The target is antibiotic biosynthesis monooxygenase from Proteus.

Target sequence: MIKVIAEDFIKSGSIETVLPLYQELVKASQQEALCISYDLFVDEKDPGHFIFIESWPNKEALDIHCNSEHFRRIIPMIKQYTKAESKITLVNSVFDKNID

Starting nanobody, numbered sequentially along the chain: EVQLVESGGGLVQPGGSLRLSCAASGRTVSGYNMAWYRQAPGKGRELVAGIAFYGSTKYADSVKGRFTISRDNAKNTLYLQMNSLRPEDTAVYYCAASEYYGGISALSDPSNIDYWGQGTLVTVSS

Predicted complex (target, then binder):
Amino acid sequence: MIKVIAEDFIKSGSIETVLPLYQELVKASQQEALCISYDLFVDEKDPGHFIFIESWPNKEALDIHCNSEHFRRIIPMIKQYTKAESKITLVNSVFDKNID
Amino acid sequence: EVQLVESGGGLVQPGGSLRLSCAASGRTVSGYNMAWYRQAPGKGRELVAGIAFYGSTKYADSVKGRFTISRDNAKNTLYLQMNSLRPEDTAVYYCAASEYYGGISALSDPSNIDYWGQGTLVTVSS
């Protein structure tokens, strides 16, 4: 299992614009057959700091996700409203070695 | 903006080894898909090897088992270890980076590459 933390930093004046794009992205990604979970959160102290927490069974599932119509269409649309580069982190459980 | 600078090219005899490096600057490329392309004299650019931000790798059939792509995100650097070199491997080798849209398969299409290096020459000749 692969856990992904993806962080976007959205311009304060663009939050209302990106929310419907994020909603469509989350819904479509959750419907992918190999998606274990795909959830979007916002930092309590920064309404422009959006945080995806994703789980995928393997790297092949990530490859399918990154090549999906919704990913390839929506991510570039959101990117024009960012104030900083996205931060992508693949993480492992510290106490559970059954991932991968 | 990302700048890519290749190094490690040179003249080598058949059967020899080289390690290419690609230093990225301007931005951290840990979220990028990266690749090595090559262009032999009189031919088009072709994908040699790719590595996705999530670690999946892809190789051209002609180099499988001989070449290994790797990256060191702490050093912001991409590598290509080339073993068992053949005269047919003679080419200019280019480092390439794509923002993380699409997965490893997107690296096969050069139109999906956002940043190119200037290239490093590898000559394999006896």
């Amino acid at each position: 299992m692969i856990k992904v933390i993806a962080e976007d930093f959205i311009k304060s004046g663009s939050i209302e614009t990106v929310l419907p794009l994020y909603q469509e992205l989350v819904k479509a990604s959750q419907q992918e057959a190999l998606c274990i979970s795909y959830d979007l959160f916002v930092d309590e102290k920064d309404p422009g700091h959006f945080i995806f927490i994703e789980s995928w069974p393997n790297k092949e599932a990530l490859d399918i996700h990154c090549n999906s119509e919704h990913f390839r269409r929506i991510i570039p649309m959101i990117k024009q409203y960012t104030k900083a580069e996205s931060k992508i982190t693949l993480v492992n459980s510290v106490f559970d070695k059954n991932i991968d | 903006e990302v700048q890519l600078v290749e190094s490690g090219g040179g003249l080598v005899q058949p059967g020899g080894s080289l390690r290419l490096s690609c230093a990225a600057s301007g931005r951290t490329v840990s979220g990028y898909n990266m690749a090595w392309y090559r262009q032999a004299p009189g031919k088009g650019r072709e994908l040699v090897a790719g590595i996705a931000f999530y670690g999946s790798t892809k190789y051209a059939d002609s180099v499988k088992g001989r070449f290994t792509i790797s990256r060191d995100n702490a050093k912001n650097t991409l590598y290509l270890q080339m073993n068992s070199l053949r005269p047919e491997d003679t080419a200019v080798y280019y480092c390439a980076a794509s923002e993380y849209y699409g997965g490893i398969s997107a690296l096969s299409d050069p139109s999906n590459i956002d940043y190119w290096g200037q290239g490093t020459l590898v000559t394999v000749s006896s």

All structures and binding effects here are model predictions, and experiments might show otherwise.

The first round makes F53L in the binder's CDR2, and the variant underperforms the starting design in silico. Phe53 lies against target Cys66, Ile88 and Leu90, a nonpolar patch spanning a helix and a strand. With leucine, the binder has no reliable placement, which suggests that hydrophobicity alone cannot replace the flat ring. The starting design remains the template, the best design so far.

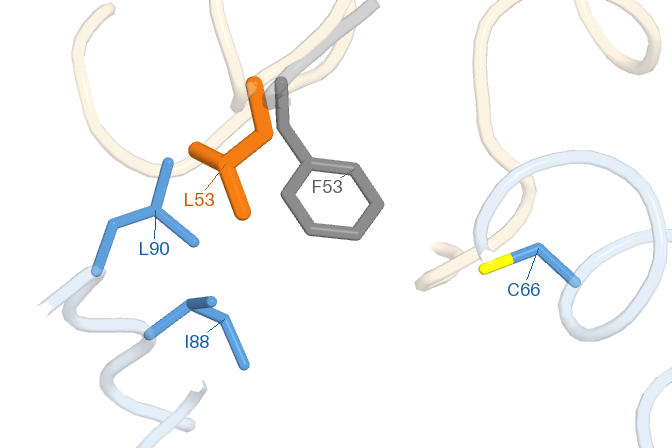
F53L beside target Cys66, Ile88 and Leu90, with the old side chain gray, the new one orange and target residues blue. Dashes in these pictures mark polar contacts in a single prediction; the text follows the consensus of the predictions, so the two can differ.

Y54L, at the next CDR2 position, also underperforms. Tyr54 rests on target Lys59, Leu62 and Asp63, and hydrogen-bonds to Lys59 through its backbone and to Asp63 through its side chain. The variant's pose is uncertain, but leucine has neither the ring nor a hydroxyl to offer the carboxylate, and either loss may matter.

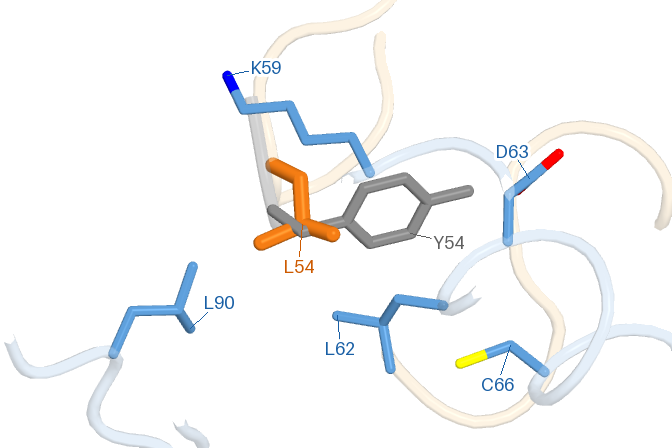
Y54L with target Lys59, Leu62, Asp63, Cys66 and Leu90.

The CDR3 substitution Y101W outperforms the template in silico. Tyr101 contacts Ile75 and Pro76 on a target helix, and tryptophan keeps both while reaching Phe71 and Lys79. The larger indole probably covers this mostly nonpolar surface more fully. Y101W is carried forward.

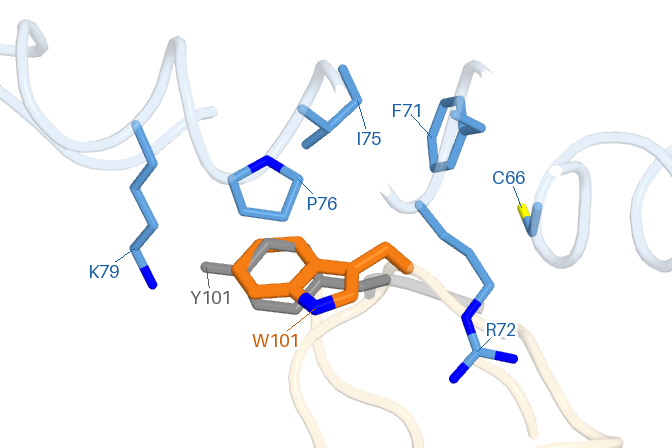
Y101W with target residues including Phe71, Ile75, Pro76 and Lys79.

In round four, Y100N underperforms the new template by a wide margin. Tyr100 of CDR3 sits against target Phe71, Ile75 and Ile88, whereas the variant cannot be placed with confidence. A short, polar amide is likely a poor replacement for an aromatic ring among these hydrophobic side chains, and tyrosine stays.

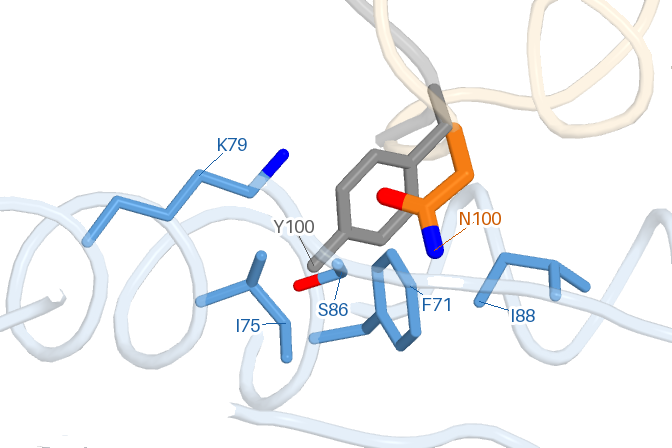
Y100N among target Phe71, Ile75, Lys79, Ser86 and Ile88.

Back in CDR2, F53H underperforms the template. Phe53 now contacts target Cys66 and Ile88, and histidine retains only Ile88. Imidazole is flat but smaller and more polar than a phenyl ring, so it may bridge the helix and strand less well.

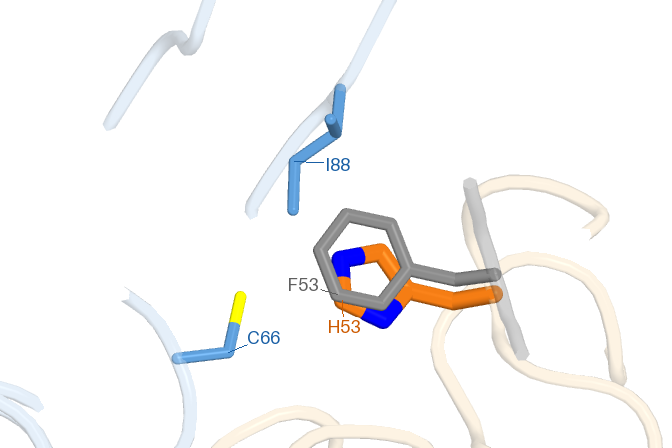
F53H next to target Cys66 and Ile88.

Round six introduces W101K, which underperforms in silico. Trp101 spans target Phe71, Ile75, Pro76 and Lys79, while the lysine variant yields no dependable pose. A flexible, charged chain presumably cannot reproduce the broad face of the indole.

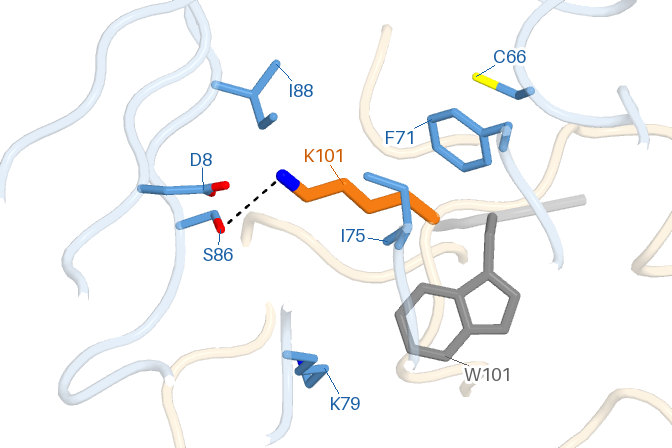
W101K with target residues including Phe71, Ile75 and Lys79.

With G102E in CDR3, the design underperforms heavily. The backbone of Gly102 hydrogen-bonds to the backbone of target Cys66, bringing the two chains close together. The variant's binding mode is unresolved, but so close an approach may leave little room for glutamate. The template keeps glycine.

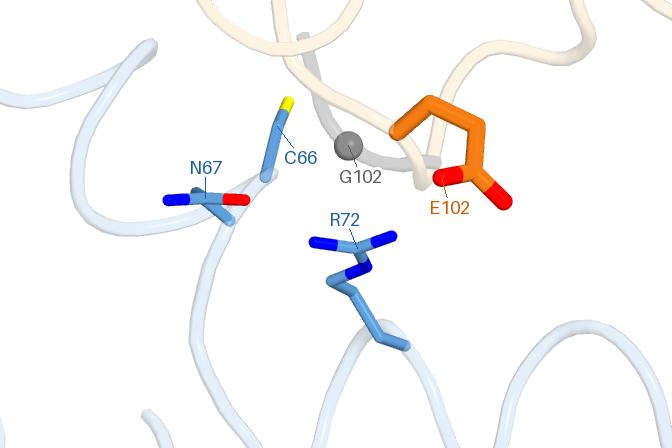
G102E laid onto the earlier design's pose, near target Cys66, Asn67 and Arg72.

F53M, in round eight, falls far short of the template in silico. The phenyl ring that meets target Cys66 and Ile88 gives way to a flexible thioether, and no trustworthy pose emerges. Taken with leucine and histidine, this suggests that the site prefers a side chain that is both aromatic and nonpolar.

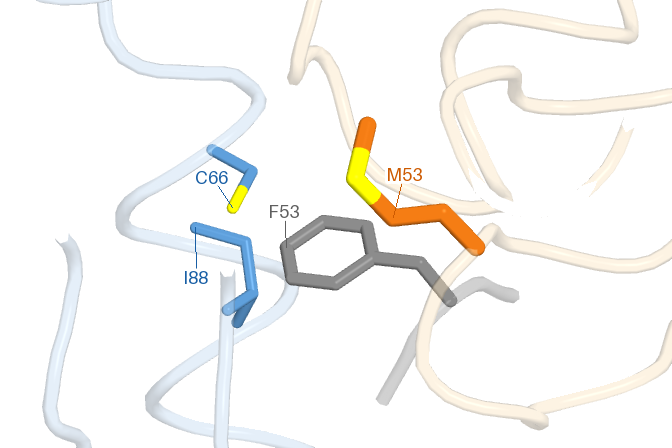
F53M beside target Cys66 and Ile88.

The next substitution, W101F, underperforms by a large margin. Where Trp101 covers target Phe71, Ile75, Pro76 and Lys79, the smaller ring leaves the binder's placement in doubt. Aromatic character alone appears insufficient, although the contacts do not explain why phenylalanine fares worse than lysine.

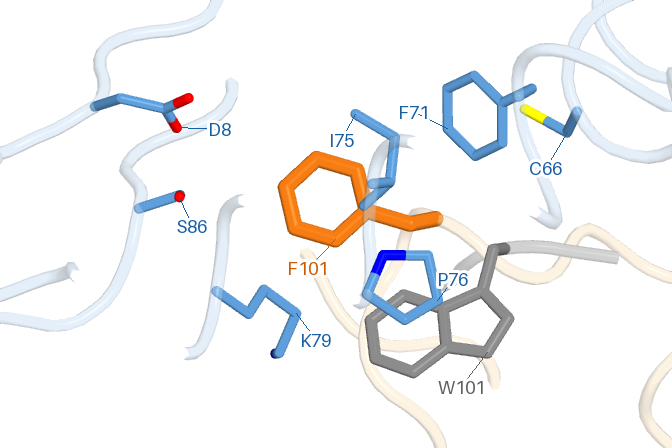
W101F with target residues including Phe71, Ile75, Pro76 and Lys79.

Round ten makes G31N in CDR1, and the variant greatly outperforms the template in silico. Gly31 has no consistent contact with the target. Asparagine hydrogen-bonds to the backbone of Ser86 in a target loop and leans on Ile88 in the adjoining strand. Elsewhere, binder Ser105 gains a contact with target Asn67. The improvement plausibly comes from turning an unused position into a polar anchor, perhaps helped by the new CDR3 contact. G31N joins Y101W in the template.

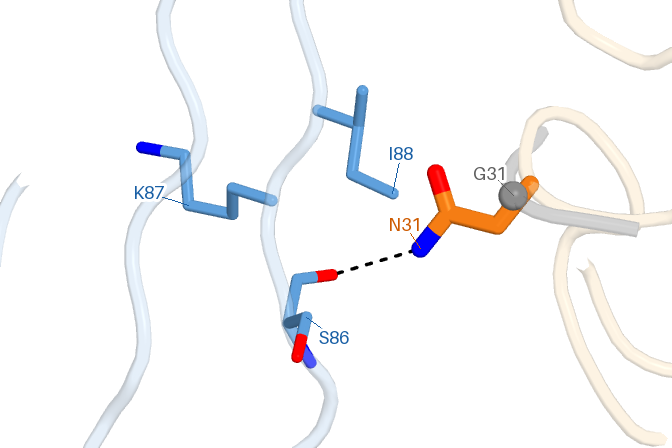
G31N alongside target Ser86, Lys87 and Ile88.

S105A, in CDR3, outperforms that template in turn. Serine and alanine both sit against target Asn67, so the hydroxyl seems dispensable. The backbone hydrogen bond from binder Tyr54 to target Lys59 is lost, and the contacts offer no clear reason for the gain. The substitution is kept.

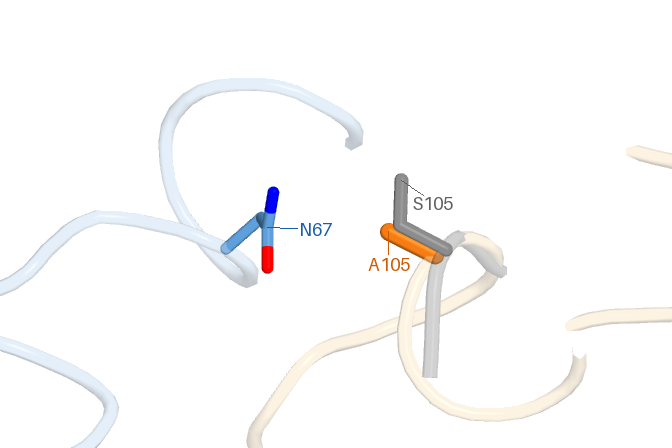
S105A next to target Asn67.

Round twelve repeats G102E on the updated template, and it again underperforms severely. Glutamate only grazes target Cys66, Asn67 and Arg72, and the backbone hydrogen bond to Cys66 is gone. Also lost are the salt bridge from binder Glu99 to target Lys79 and the packing of binder Ile104 and Ala105 against target Asp63 and Asn67, respectively. The pattern suggests that the added side chain displaces much of CDR3.

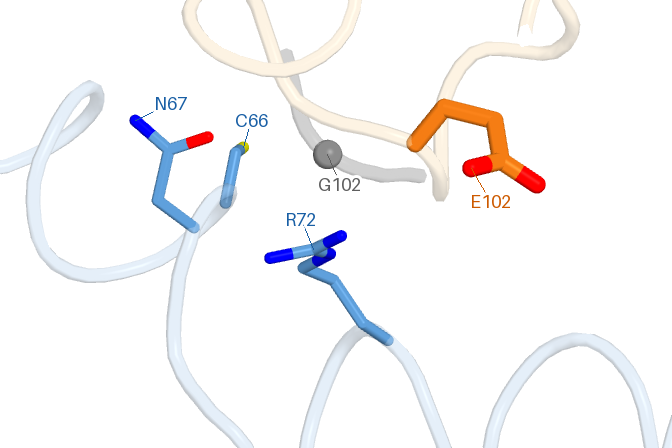
G102E with target Cys66, Asn67 and Arg72.

W101I greatly underperforms the template in silico. Like tryptophan, isoleucine contacts target Phe71, Ile75 and Pro76, but it exchanges Lys79 for Arg72, while binder Phe53 regains target Leu90. Touching similar residues need not mean fitting them equally well, and the compact, branched chain probably buries less of the helix than the indole does.

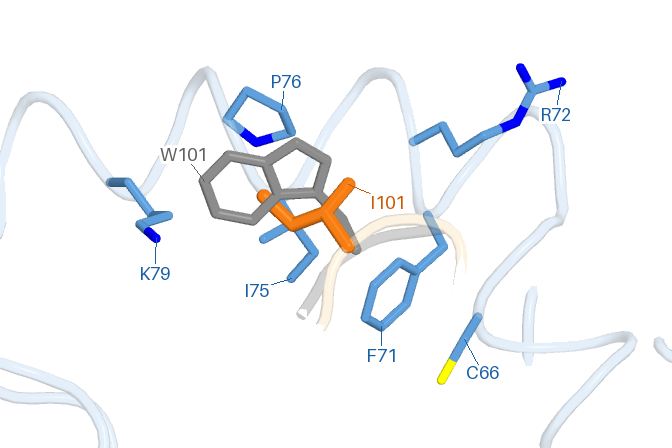
W101I among target Cys66, Phe71, Arg72, Ile75, Pro76 and Lys79.

Further along CDR3, I104Y underperforms by a wide margin. Ile104 lies against target Asp63, whereas tyrosine merely brushes Asp63 and Asn67. The binder also loses the hydrogen bond from its Ser56 to target Asp63, the contact of its Trp101 with target Phe71, and the backbone bond from its Gly102 to target Cys66. The bulky ring apparently fits poorly and unsettles neighbouring interactions.

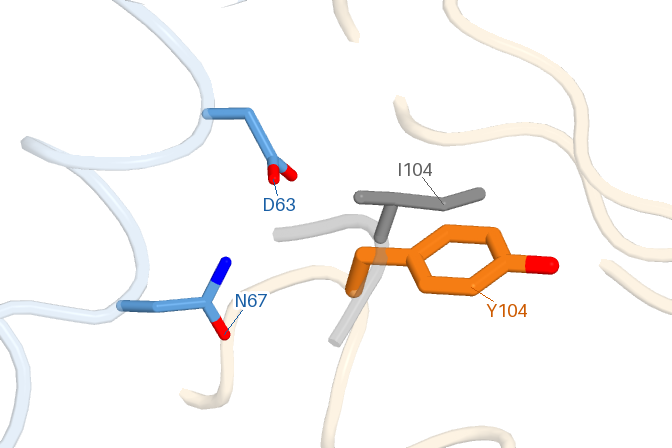
I104Y near target Asp63 and Asn67.

I104L, at the same position, also underperforms heavily. Leucine replaces the packing on target Asp63 with a hydrogen bond from its own backbone to that residue. Binder Tyr54 recovers its backbone bond to target Lys59, but binder Ser56 again loses its bond to Asp63. Both substitutions at position 104 share that loss, so the β-branched shape of isoleucine may help organize the binder around Asp63. Ile104 is retained.

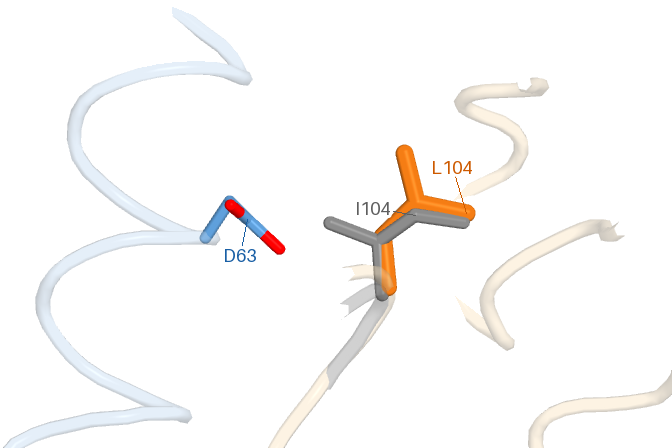
I104L beside target Asp63.

In round sixteen, Y54W falls far below the template in silico. Tyr54 by now contacts target Leu62, Asp63, Cys66 and Leu90. Tryptophan keeps that packing and adds both packing and a backbone hydrogen bond with target Lys59, but gives up the hydrogen bond to Asp63. Binder Asn31 also parts from target Ile88, and binder Phe53 from target Cys66. As with leucine, the missing hydroxyl is a plausible cost, and the larger ring may additionally shift its neighbours. The template is unchanged.

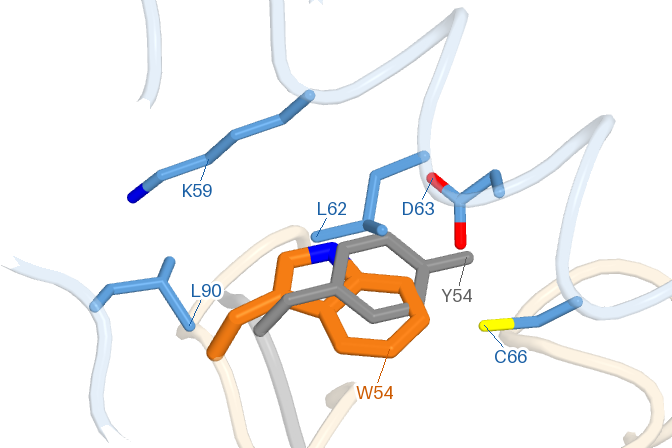
Y54W with target Lys59, Leu62, Asp63, Cys66 and Leu90.

The best design overall is G31N/Y101W/S105A, which far outperforms the starting nanobody in silico and has a confidently predicted interface.

Final sequence: EVQLVESGGGLVQPGGSLRLSCAASGRTVSNYNMAWYRQAPGKGRELVAGIAFYGSTKYADSVKGRFTISRDNAKNTLYLQMNSLRPEDTAVYYCAASEYWGGIAALSDPSNIDYWGQGTLVTVSS

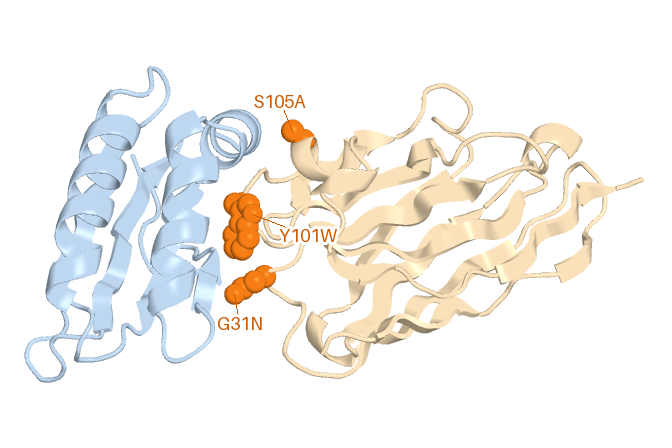
The whole final complex, with the target pale blue, the binder pale orange and the G31N/Y101W/S105A side chains as orange spheres.

Against this target, the predictions favor a binder that covers the nonpolar helix and strand surfaces with particular aromatic side chains. Phenylalanine at binder position 53 bridges target Cys66 and Ile88, tyrosine at 100 meets target Phe71, Ile75 and Ile88, and tryptophan at 101 extends along the target from Phe71 to Lys79. Tyrosine at 54 combines packing with a hydrogen bond to target Asp63.

Around this core, they favor asparagine at binder position 31 to engage the backbone of target Ser86, glycine at 102 for a close approach to target Cys66, isoleucine at 104 against target Asp63, and alanine at 105 against target Asn67. Binder Arg27, Ser56 and Glu99 contact target Glu85, Asp63 and Lys79, respectively, though no round tests them. The changes to avoid are aliphatic or polar replacements for the core aromatics, the ring swaps F53H, Y54W and W101F, glutamate at 102, and tyrosine or even the closely related leucine at 104.